# Side-chain swaps in a minibinder against V-type ATP synthase subunit F

## The starting interface

The starting design is a helical minibinder of 85 residues, modelled against V-type ATP synthase subunit F from a Thermoprotei archaeon.

Target sequence: MTIVAIGSDISIESLKILGARVLLVKDIENKDELAQIYSTILDSRAVIIEEELYKVVSNDLENILSTMSRPPLLIVVPNFKKPETDRLKELHERISLAIGVKLKWSK

Starting design: MSLSELLKKSDKEEFAKLKALLPEIFAGSVEQLIEGKIKKKYAKSGKDPYKEIAENPDEFIDLIGKISGFSKEFIEEFKKILKEN

Co-folded model of the target and the binder:
Amino acid sequence: MTIVAIGSDISIESLKILGARVLLVKDIENKDELAQIYSTILDSRAVIIEEELYKVVSNDLENILSTMSRPPLLIVVPNFKKPETDRLKELHERISLAIGVKLKWSK
Amino acid sequence: MSLSELLKKSDKEEFAKLKALLPEIFAGSVEQLIEGKIKKKYAKSGKDPYKEIAENPDEFIDLIGKISGFSKEFIEEFKKILKEN
């Protein structure tokens, strides 16, 4: 079982450092590429997928994952043109709301 | 080469992009674990998963490592990211 990284930008190859198998997608509408993507996901524990690609395949992918007894963690990341989002900040805000104070772990 | 050594070698553009993606990968892992695996369990007990994370962050992050297959070294970096932000 592996970590799979799926993207259209060559920078996704850097995730091989994490031990990920990288699928660099040339044409997301190509049936052979899609079949390889889904086959690889079925044997994975975590999937890191570029947001732009995820938007194209999300319905089919969610349907496949919903049939699995042990689906991988599905992690959608921005492409490298927009590498930052507010996702971590939003996580911290949700935690702060649950305990009623602003988090001060990092000081 | 370990992850820690690669992060210290942030002179190259590809390592800088990897370092920028780590917080997103971590936050996404937490969200997926909560929404996909924990929410049903905590709904029955009345516990708030976000409160549990705040009280036991290292234990929660270790659980992500157990489920995802991320390396111990990578998981330790996630602990730093959560605590620094």

Binder helix 2 supplies most of the contacts. It runs from the target helix bearing Ile17 and Leu18, past the strand residues Ile48, Leu74 and Ile75, to target Arg87, Leu88 and Leu91. Binder helices 3 and 5 meet the target's C-terminal helix, while helix 4 and the following loop rest against the strands.

All structures and outcomes here come from computer prediction, and none from an assay. Swaps are in the binder, and each variant is built on and compared with the best design so far.

## Helix 2 and the C-terminal helices

The variant p.Ala27Leu/p.Gly28Asp/p.Leu33Tyr is predicted to bind far worse and is dropped. Originally, binder Ala27 lies against target Arg87 and Leu88, Gly28 grazes target Ile75 and Arg87, and Leu33 grazes target Leu73. All three replacements are larger and one adds a charge, so crowding is plausible, but no reliable placement of the binder emerges to show it.

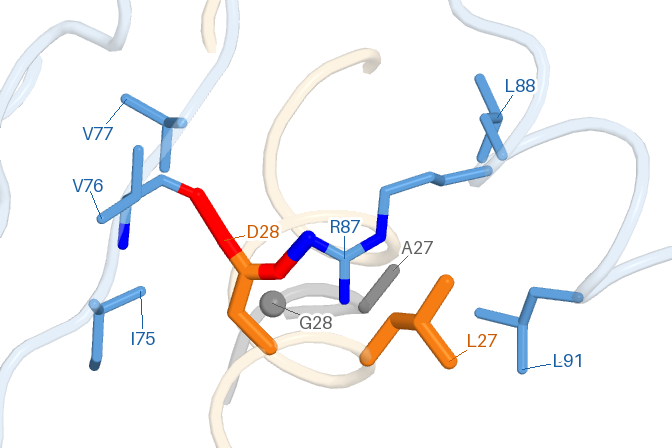
The swaps p.Ala27Leu and p.Gly28Asp, with old side chains in gray, new ones in orange and target residues, including Ile75, Arg87 and Leu88, in blue. These views use one predicted model apiece and draw its polar contacts as dashes; the discussion ignores those that don't recur across predictions.

With p.Ile67Tyr/p.Phe74Leu/p.Leu82Tyr, predicted binding is stronger, and all three swaps are carried forward. In helix 5, Tyr82 keeps target His92 and exchanges target Trp105 for Ile95, while Leu74 retains the contact with target Leu18. In helix 4, Tyr67 only brushes target Arg45 and Leu73, where isoleucine made a backbone hydrogen bond and a packing contact. The broad ring at 82 may suit the target's helix surface, although no swap can be credited alone.

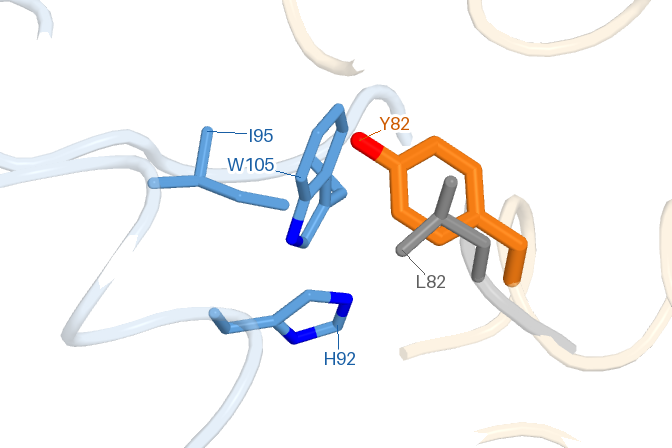
The swap p.Leu82Tyr with target His92, Ile95 and Trp105.

Predicted affinity rises with p.Ala27Val/p.Ile38Lys, which becomes the best design so far. Alanine at 27 in the preceding design packs only against target Arg87, whereas valine also reaches Leu88. Binder Glu24 gains a salt bridge to target Arg87. Position 38 has no persistent contact before or after. Valine may fill a small hydrophobic space, though an indirect contribution from the lysine remains possible.

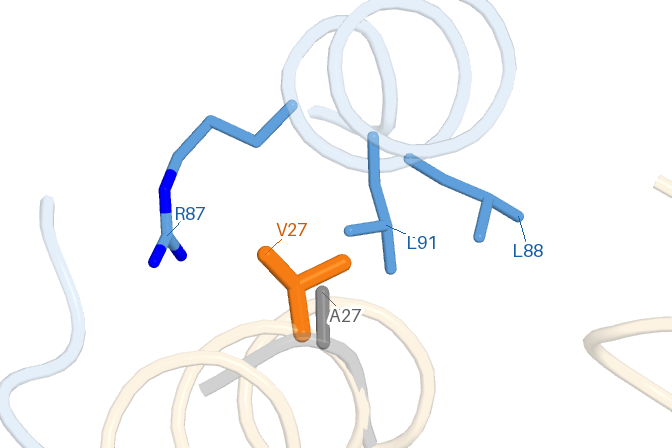
The swap p.Ala27Val with target Arg87, Leu88 and Leu91.

The pair p.Lys17Tyr/p.Gln32Ser is predicted to stabilize the complex, and both swaps are kept. Binder Lys17 packs only on target Ser11. Tyrosine adds target Phe80 and Pro83 and hydrogen-bonds to the Phe80 backbone, using both its flat ring and its polar tip. Binder Ser32 preserves glutamine's hydrogen bond to the target Leu74 backbone, with its packing shifted to Leu73. The added loop contacts are a likely source of the gain, but the swaps are not tested apart.

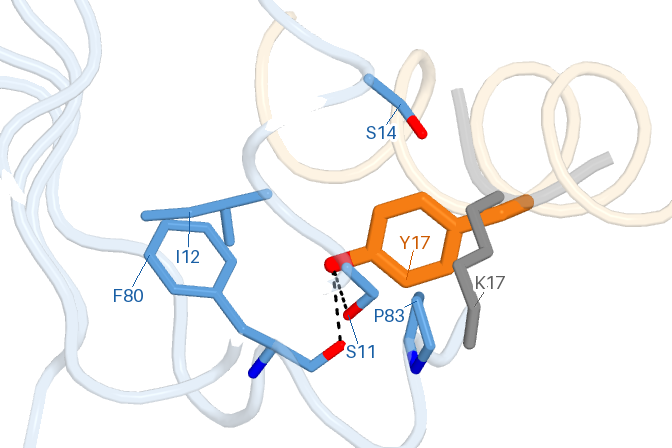
The swap p.Lys17Tyr with target Ser11, Phe80 and Pro83.

## The target's N-terminal helix and strands

For p.Leu18Gln/p.Lys51Glu, predicted binding is weaker, and the variant is set aside. Binder Leu18 covers target Ser14, Leu15, Ile17 and Leu18, whereas glutamine holds only Ser14. Binder Phe15 also loses target Ile17. Position 51 is marginal with either charge, lying just within reach of target Ala98. A polar amide probably suits this largely aliphatic patch poorly.

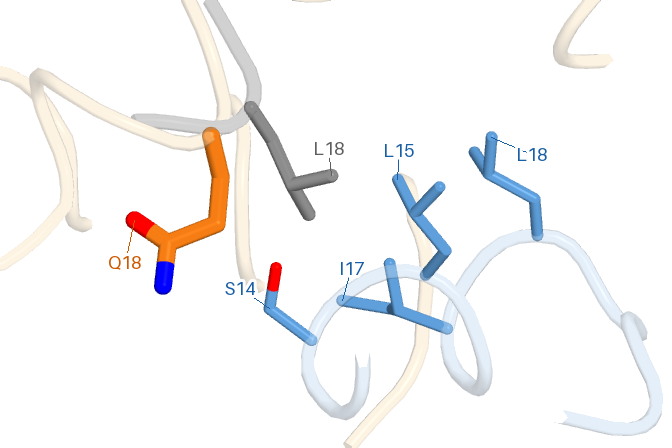
The swap p.Leu18Gln with target Ser14, Leu15, Ile17 and Leu18.

The variant p.Ser29Ala/p.Lys51Glu leaves predicted affinity about the same and is not adopted. Binder Ala29 sits on target Ile75 as serine does, so the hydroxyl appears dispensable. Binder Glu51 now rests on target Ile99. Since the charge reversal is tolerated here, p.Leu18Gln is the likelier cause of the preceding loss.

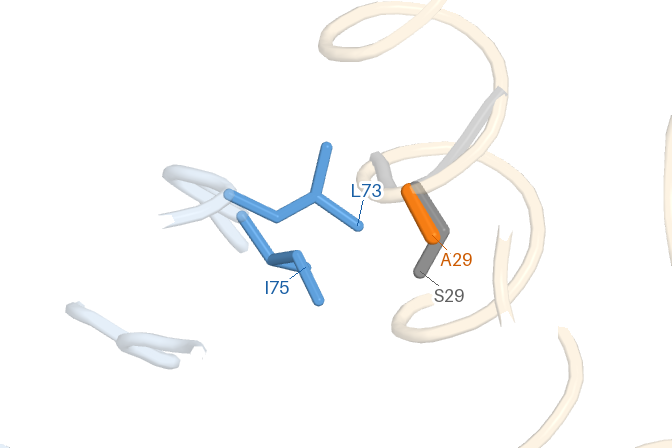
The swap p.Ser29Ala with target Leu73 and Ile75.

The combination p.Ser29Trp/p.Tyr42Ile is computed to be strongly unfavorable and is discarded. Binder Trp29 still contacts target Ile75, while Ile42 gives up tyrosine's light touch on target Pro71, Pro72 and Leu73. Farther away, binder Leu18 loses target Ser14 and Leu15, and binder Tyr50 loses its hydrogen bond to target Arg94. The bulky indole may wedge the partners apart, though the loop swap could contribute.

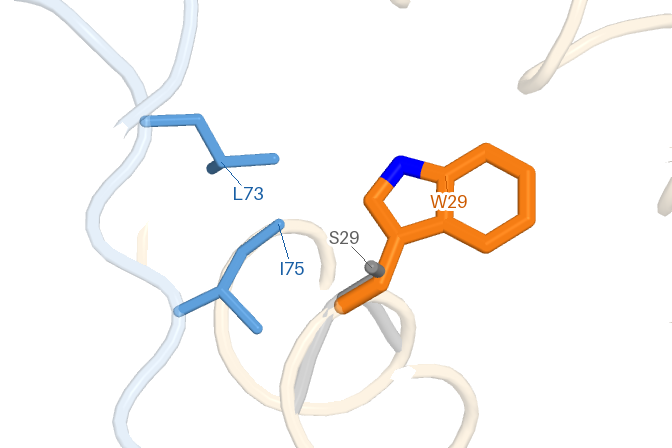
The swap p.Ser29Trp with target Leu73 and Ile75.

Predicted binding is essentially unchanged by p.Ser29Ala/p.Ser68Ala, so both serines stay. Binder Ala29 again meets target Ile75, and Ala68 skims target Ile3, Arg45, Ala46 and Leu73 just as serine does. Both sites seem to accept a small side chain with or without a hydroxyl.

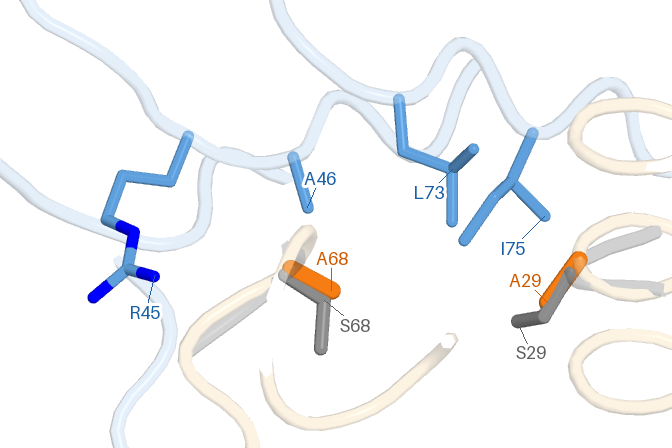
The swaps p.Ser68Ala and p.Ser29Ala with target Arg45, Ala46, Leu73 and Ile75.

Predicted affinity falls with p.Leu18Gln/p.Ser29Ala, and neither swap is retained. Binder Ala29 keeps target Ile75, but Gln18 again loses target Leu15, Ile17 and Leu18. Both partners of p.Leu18Gln, the alanine at 29 and the glutamate at 51, are neutral when combined with each other. This points to a need for hydrophobic packing at binder position 18.

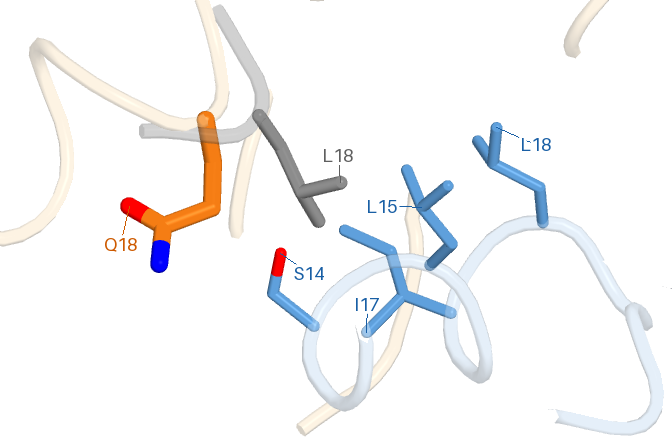
The swap p.Leu18Gln with target Ser14, Leu15, Ile17 and Leu18.

The variant p.Val27Asp/p.Ser29Tyr/p.Lys66Glu is predicted to destabilize the complex severely and is dropped. Beforehand, binder Val27 packs on target Arg87 and Leu88, Ser29 lies on target Ile75, and the Lys66 backbone hydrogen-bonds to target Arg45. The variant has no dependable docked structure, so its contacts cannot be read. A charge beside target Leu88 and a large ring over Ile75 are both plausible liabilities.

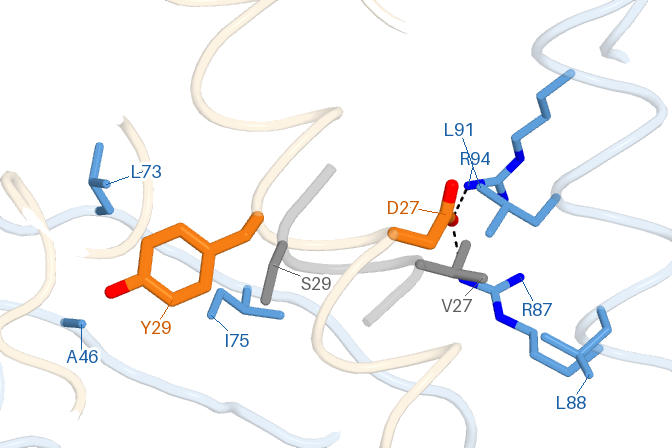
The swaps p.Val27Asp and p.Ser29Tyr with target residues including Ile75, Arg87 and Leu88.

## Contacts along the target's C-terminal helix and neighboring surfaces

With p.Ile81Asp/p.Tyr82His, predicted binding is much weaker, and the best design so far stands. Binder Tyr82 packs on target His92 and Ile95 and makes a backbone hydrogen bond to His92, whereas histidine packs only on target Trp105. Binder Asp81 trades isoleucine's slight contact with target Leu88 for a backbone hydrogen bond to target Ser106. Making both positions more polar appears to loosen helix 5 from the target helix, and the new contacts evidently do not compensate.

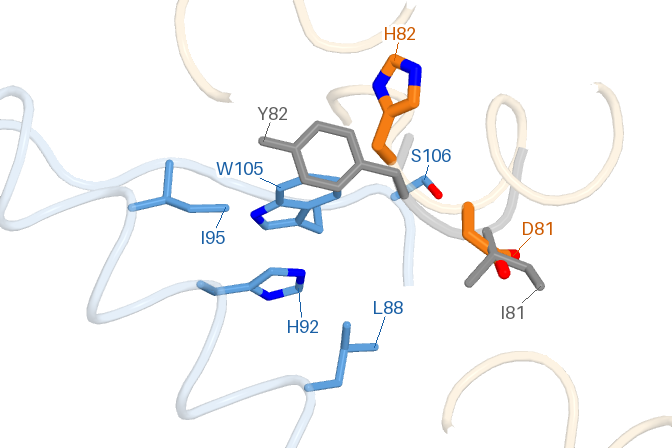
The swaps p.Tyr82His and p.Ile81Asp with target Leu88, His92, Ile95, Trp105 and Ser106.

The triple swap p.Ala20Ser/p.Ile53Glu/p.Ser68Val is predicted to bind worse and is not kept. Binder position 20 stays at the fringe of target Pro83. In helix 3, Glu53 loses the packing that isoleucine makes on target Ile95. Binder Val68 packs on target Ile3, Ala46, Leu73 and Ile75, where serine makes only light contact. The lost hydrophobic pairing may outweigh this addition, or valine may crowd the strands.

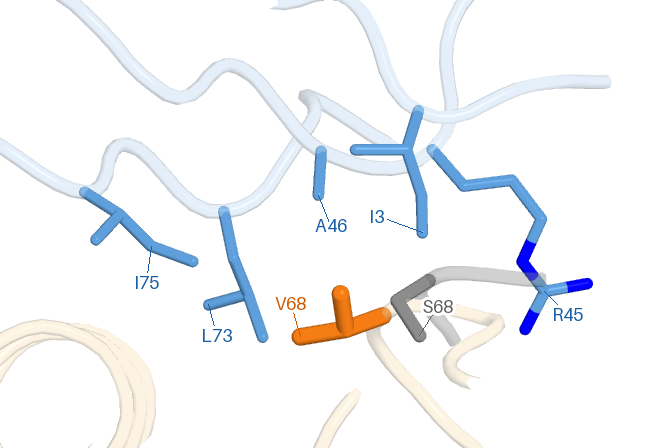
The swap p.Ser68Val with target Ile3, Ala46, Leu73 and Ile75.

Predicted affinity falls sharply with p.Leu3Ala/p.Glu14Gln/p.Val27Leu, which is discarded. Binder Ala3 touches target Ile10 in place of Leu18, and Gln14 retains only a faint contact with target Ile17. Binder Leu27 has no lasting target contact, although valine reaches both Arg87 and Leu88. Both variants with leucine at 27 fare much worse in the predictions, suggesting a size limit, but each carries other swaps.

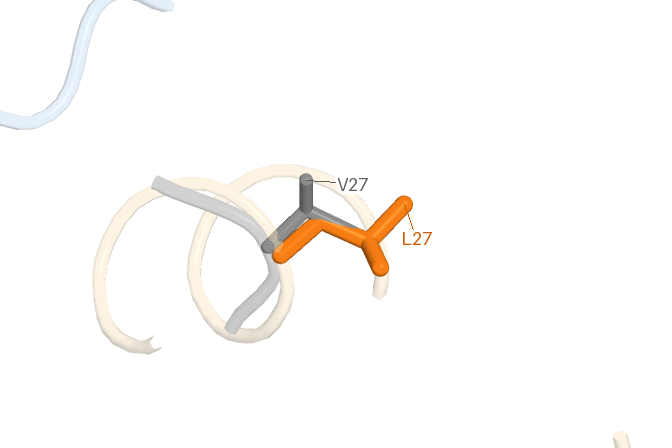
The swap p.Val27Leu, with the old binder laid onto the new pose and no target residue near enough to be drawn.

The pair p.Ser29Met/p.Lys83Met is predicted to bind far worse and is set aside. Binder Met29 stays on target Ile75, but binder Ser32, Ile53 and Phe70 lose their packing on target Leu73, Ile95 and Ile48, respectively. Position 83 goes from no regular contact to a glancing one with target Trp105. Together with the tryptophan and tyrosine results, this suggests that position 29 has little room even for a flexible side chain.

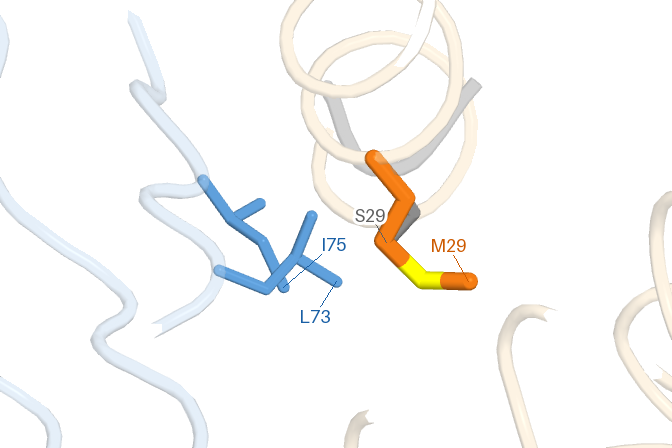
The swap p.Ser29Met with target Leu73 and Ile75.

## The polar edge around target Arg87

The variant p.Pro23Ser/p.Glu24Asp/p.Ser68Ala is computed to be roughly neutral and is not adopted. Binder Asp24 keeps the salt bridge to target Arg87 and hydrogen-bonds to the backbone of target Glu84 instead of Thr85. Binder position 23 remains barely in contact with target Leu88, and Ala68 settles on target Leu73. The shorter acid seems an adequate substitute for glutamate.

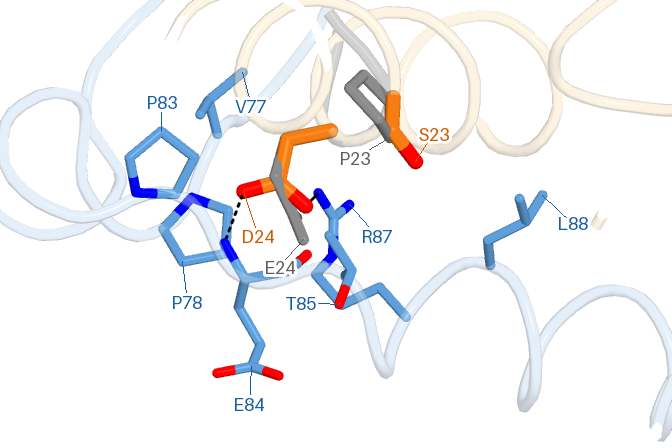
The swaps p.Glu24Asp and p.Pro23Ser with target Glu84, Thr85, Arg87 and Leu88.

The combination p.Glu14Ala/p.Glu24Arg is predicted to destabilize the complex and is dropped. Binder Arg24 packs on target Val77 and Pro78 and hydrogen-bonds to the target Val76 backbone, but it replaces the salt bridge with a positive charge close to target Arg87. Binder Ala14 contacts target Ser14 instead of Ile17. Repulsion is a likely cause and fits the tolerance of aspartate, though the swap at 14 may share the cost.

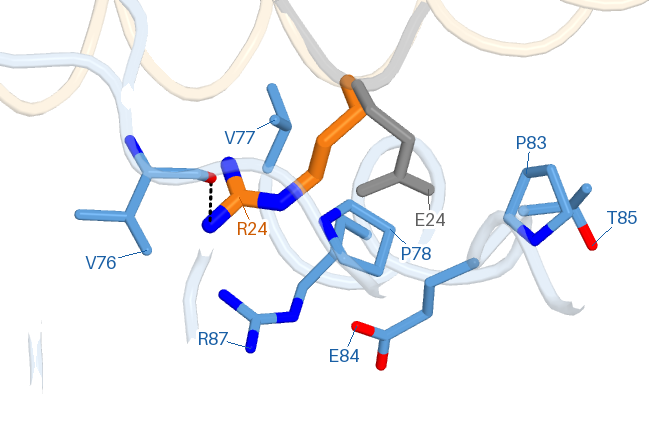
The swap p.Glu24Arg with target Val76, Val77, Pro78 and Arg87.

Predicted affinity holds about level with p.Ala20Met/p.Glu31Tyr/p.Lys51Val, and the best design so far is retained. Binder Tyr31 gives up glutamate's salt bridges to target Arg87 and Arg94 and packs on target Leu91 and Arg94. Binder Val51 gains firmer contact with target Ile99, while Met20 loses alanine's slight touch on target Pro83. New packing may offset the lost charge pairs.

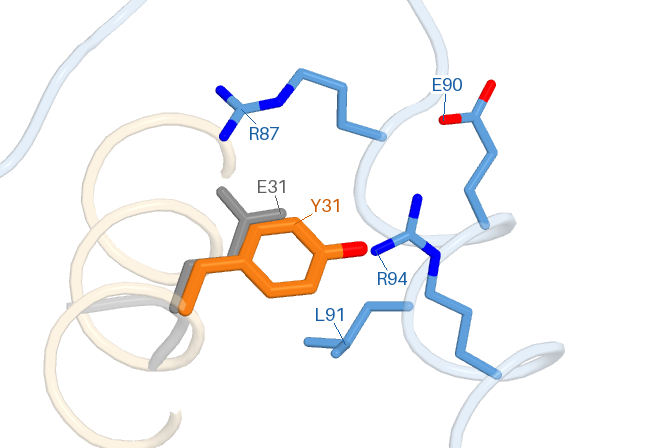
The swap p.Glu31Tyr with target Arg87, Leu91 and Arg94.

## The resulting design

The best design overall carries p.Lys17Tyr/p.Ala27Val/p.Gln32Ser/p.Ile38Lys/p.Ile67Tyr/p.Phe74Leu/p.Leu82Tyr. Its predicted binding is far stronger than that of the starting design, and its interface is modelled with confidence.

Final design: MSLSELLKKSDKEEFAYLKALLPEIFVGSVESLIEGKKKKKYAKSGKDPYKEIAENPDEFIDLIGKYSGFSKELIEEFKKIYKEN

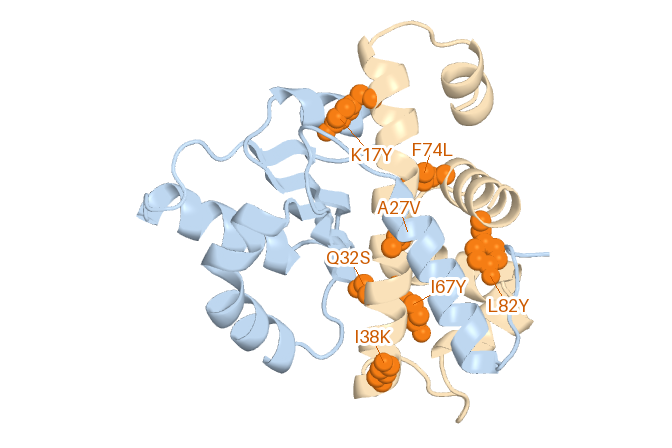
The whole final complex, with the target in pale blue, the binder in pale orange and side chains that differ from the start as orange spheres.

## What this target wants from a binder

The predictions favor hydrophobic cover on both flanking target helices. The best-supported case is binder Leu18 against target Leu15, Ile17 and Leu18. On the other side, they favor binder Ile53 against target Ile95 and Tyr82 against target His92 and Ile95. Binder Ile25 and Phe70 cover the strands between, although neither is varied.

Along helix 2, the predictions favor tyrosine at 17 against the target's Phe80 loop, an acid at 24 facing target Arg87, and a compact valine at 27 beside target Leu88. Position 29, over target Ile75, appears to need serine or alanine, and serine suffices at 32 to hydrogen-bond with the target strand. Positions 31 and 51 seem more permissive.

The predictions disfavor glutamine at 18, arginine at 24, leucine or aspartate at 27, large side chains at 29, and more polar residues at 53, 81 and 82. Most of these preferences are inferred from swaps made in combination.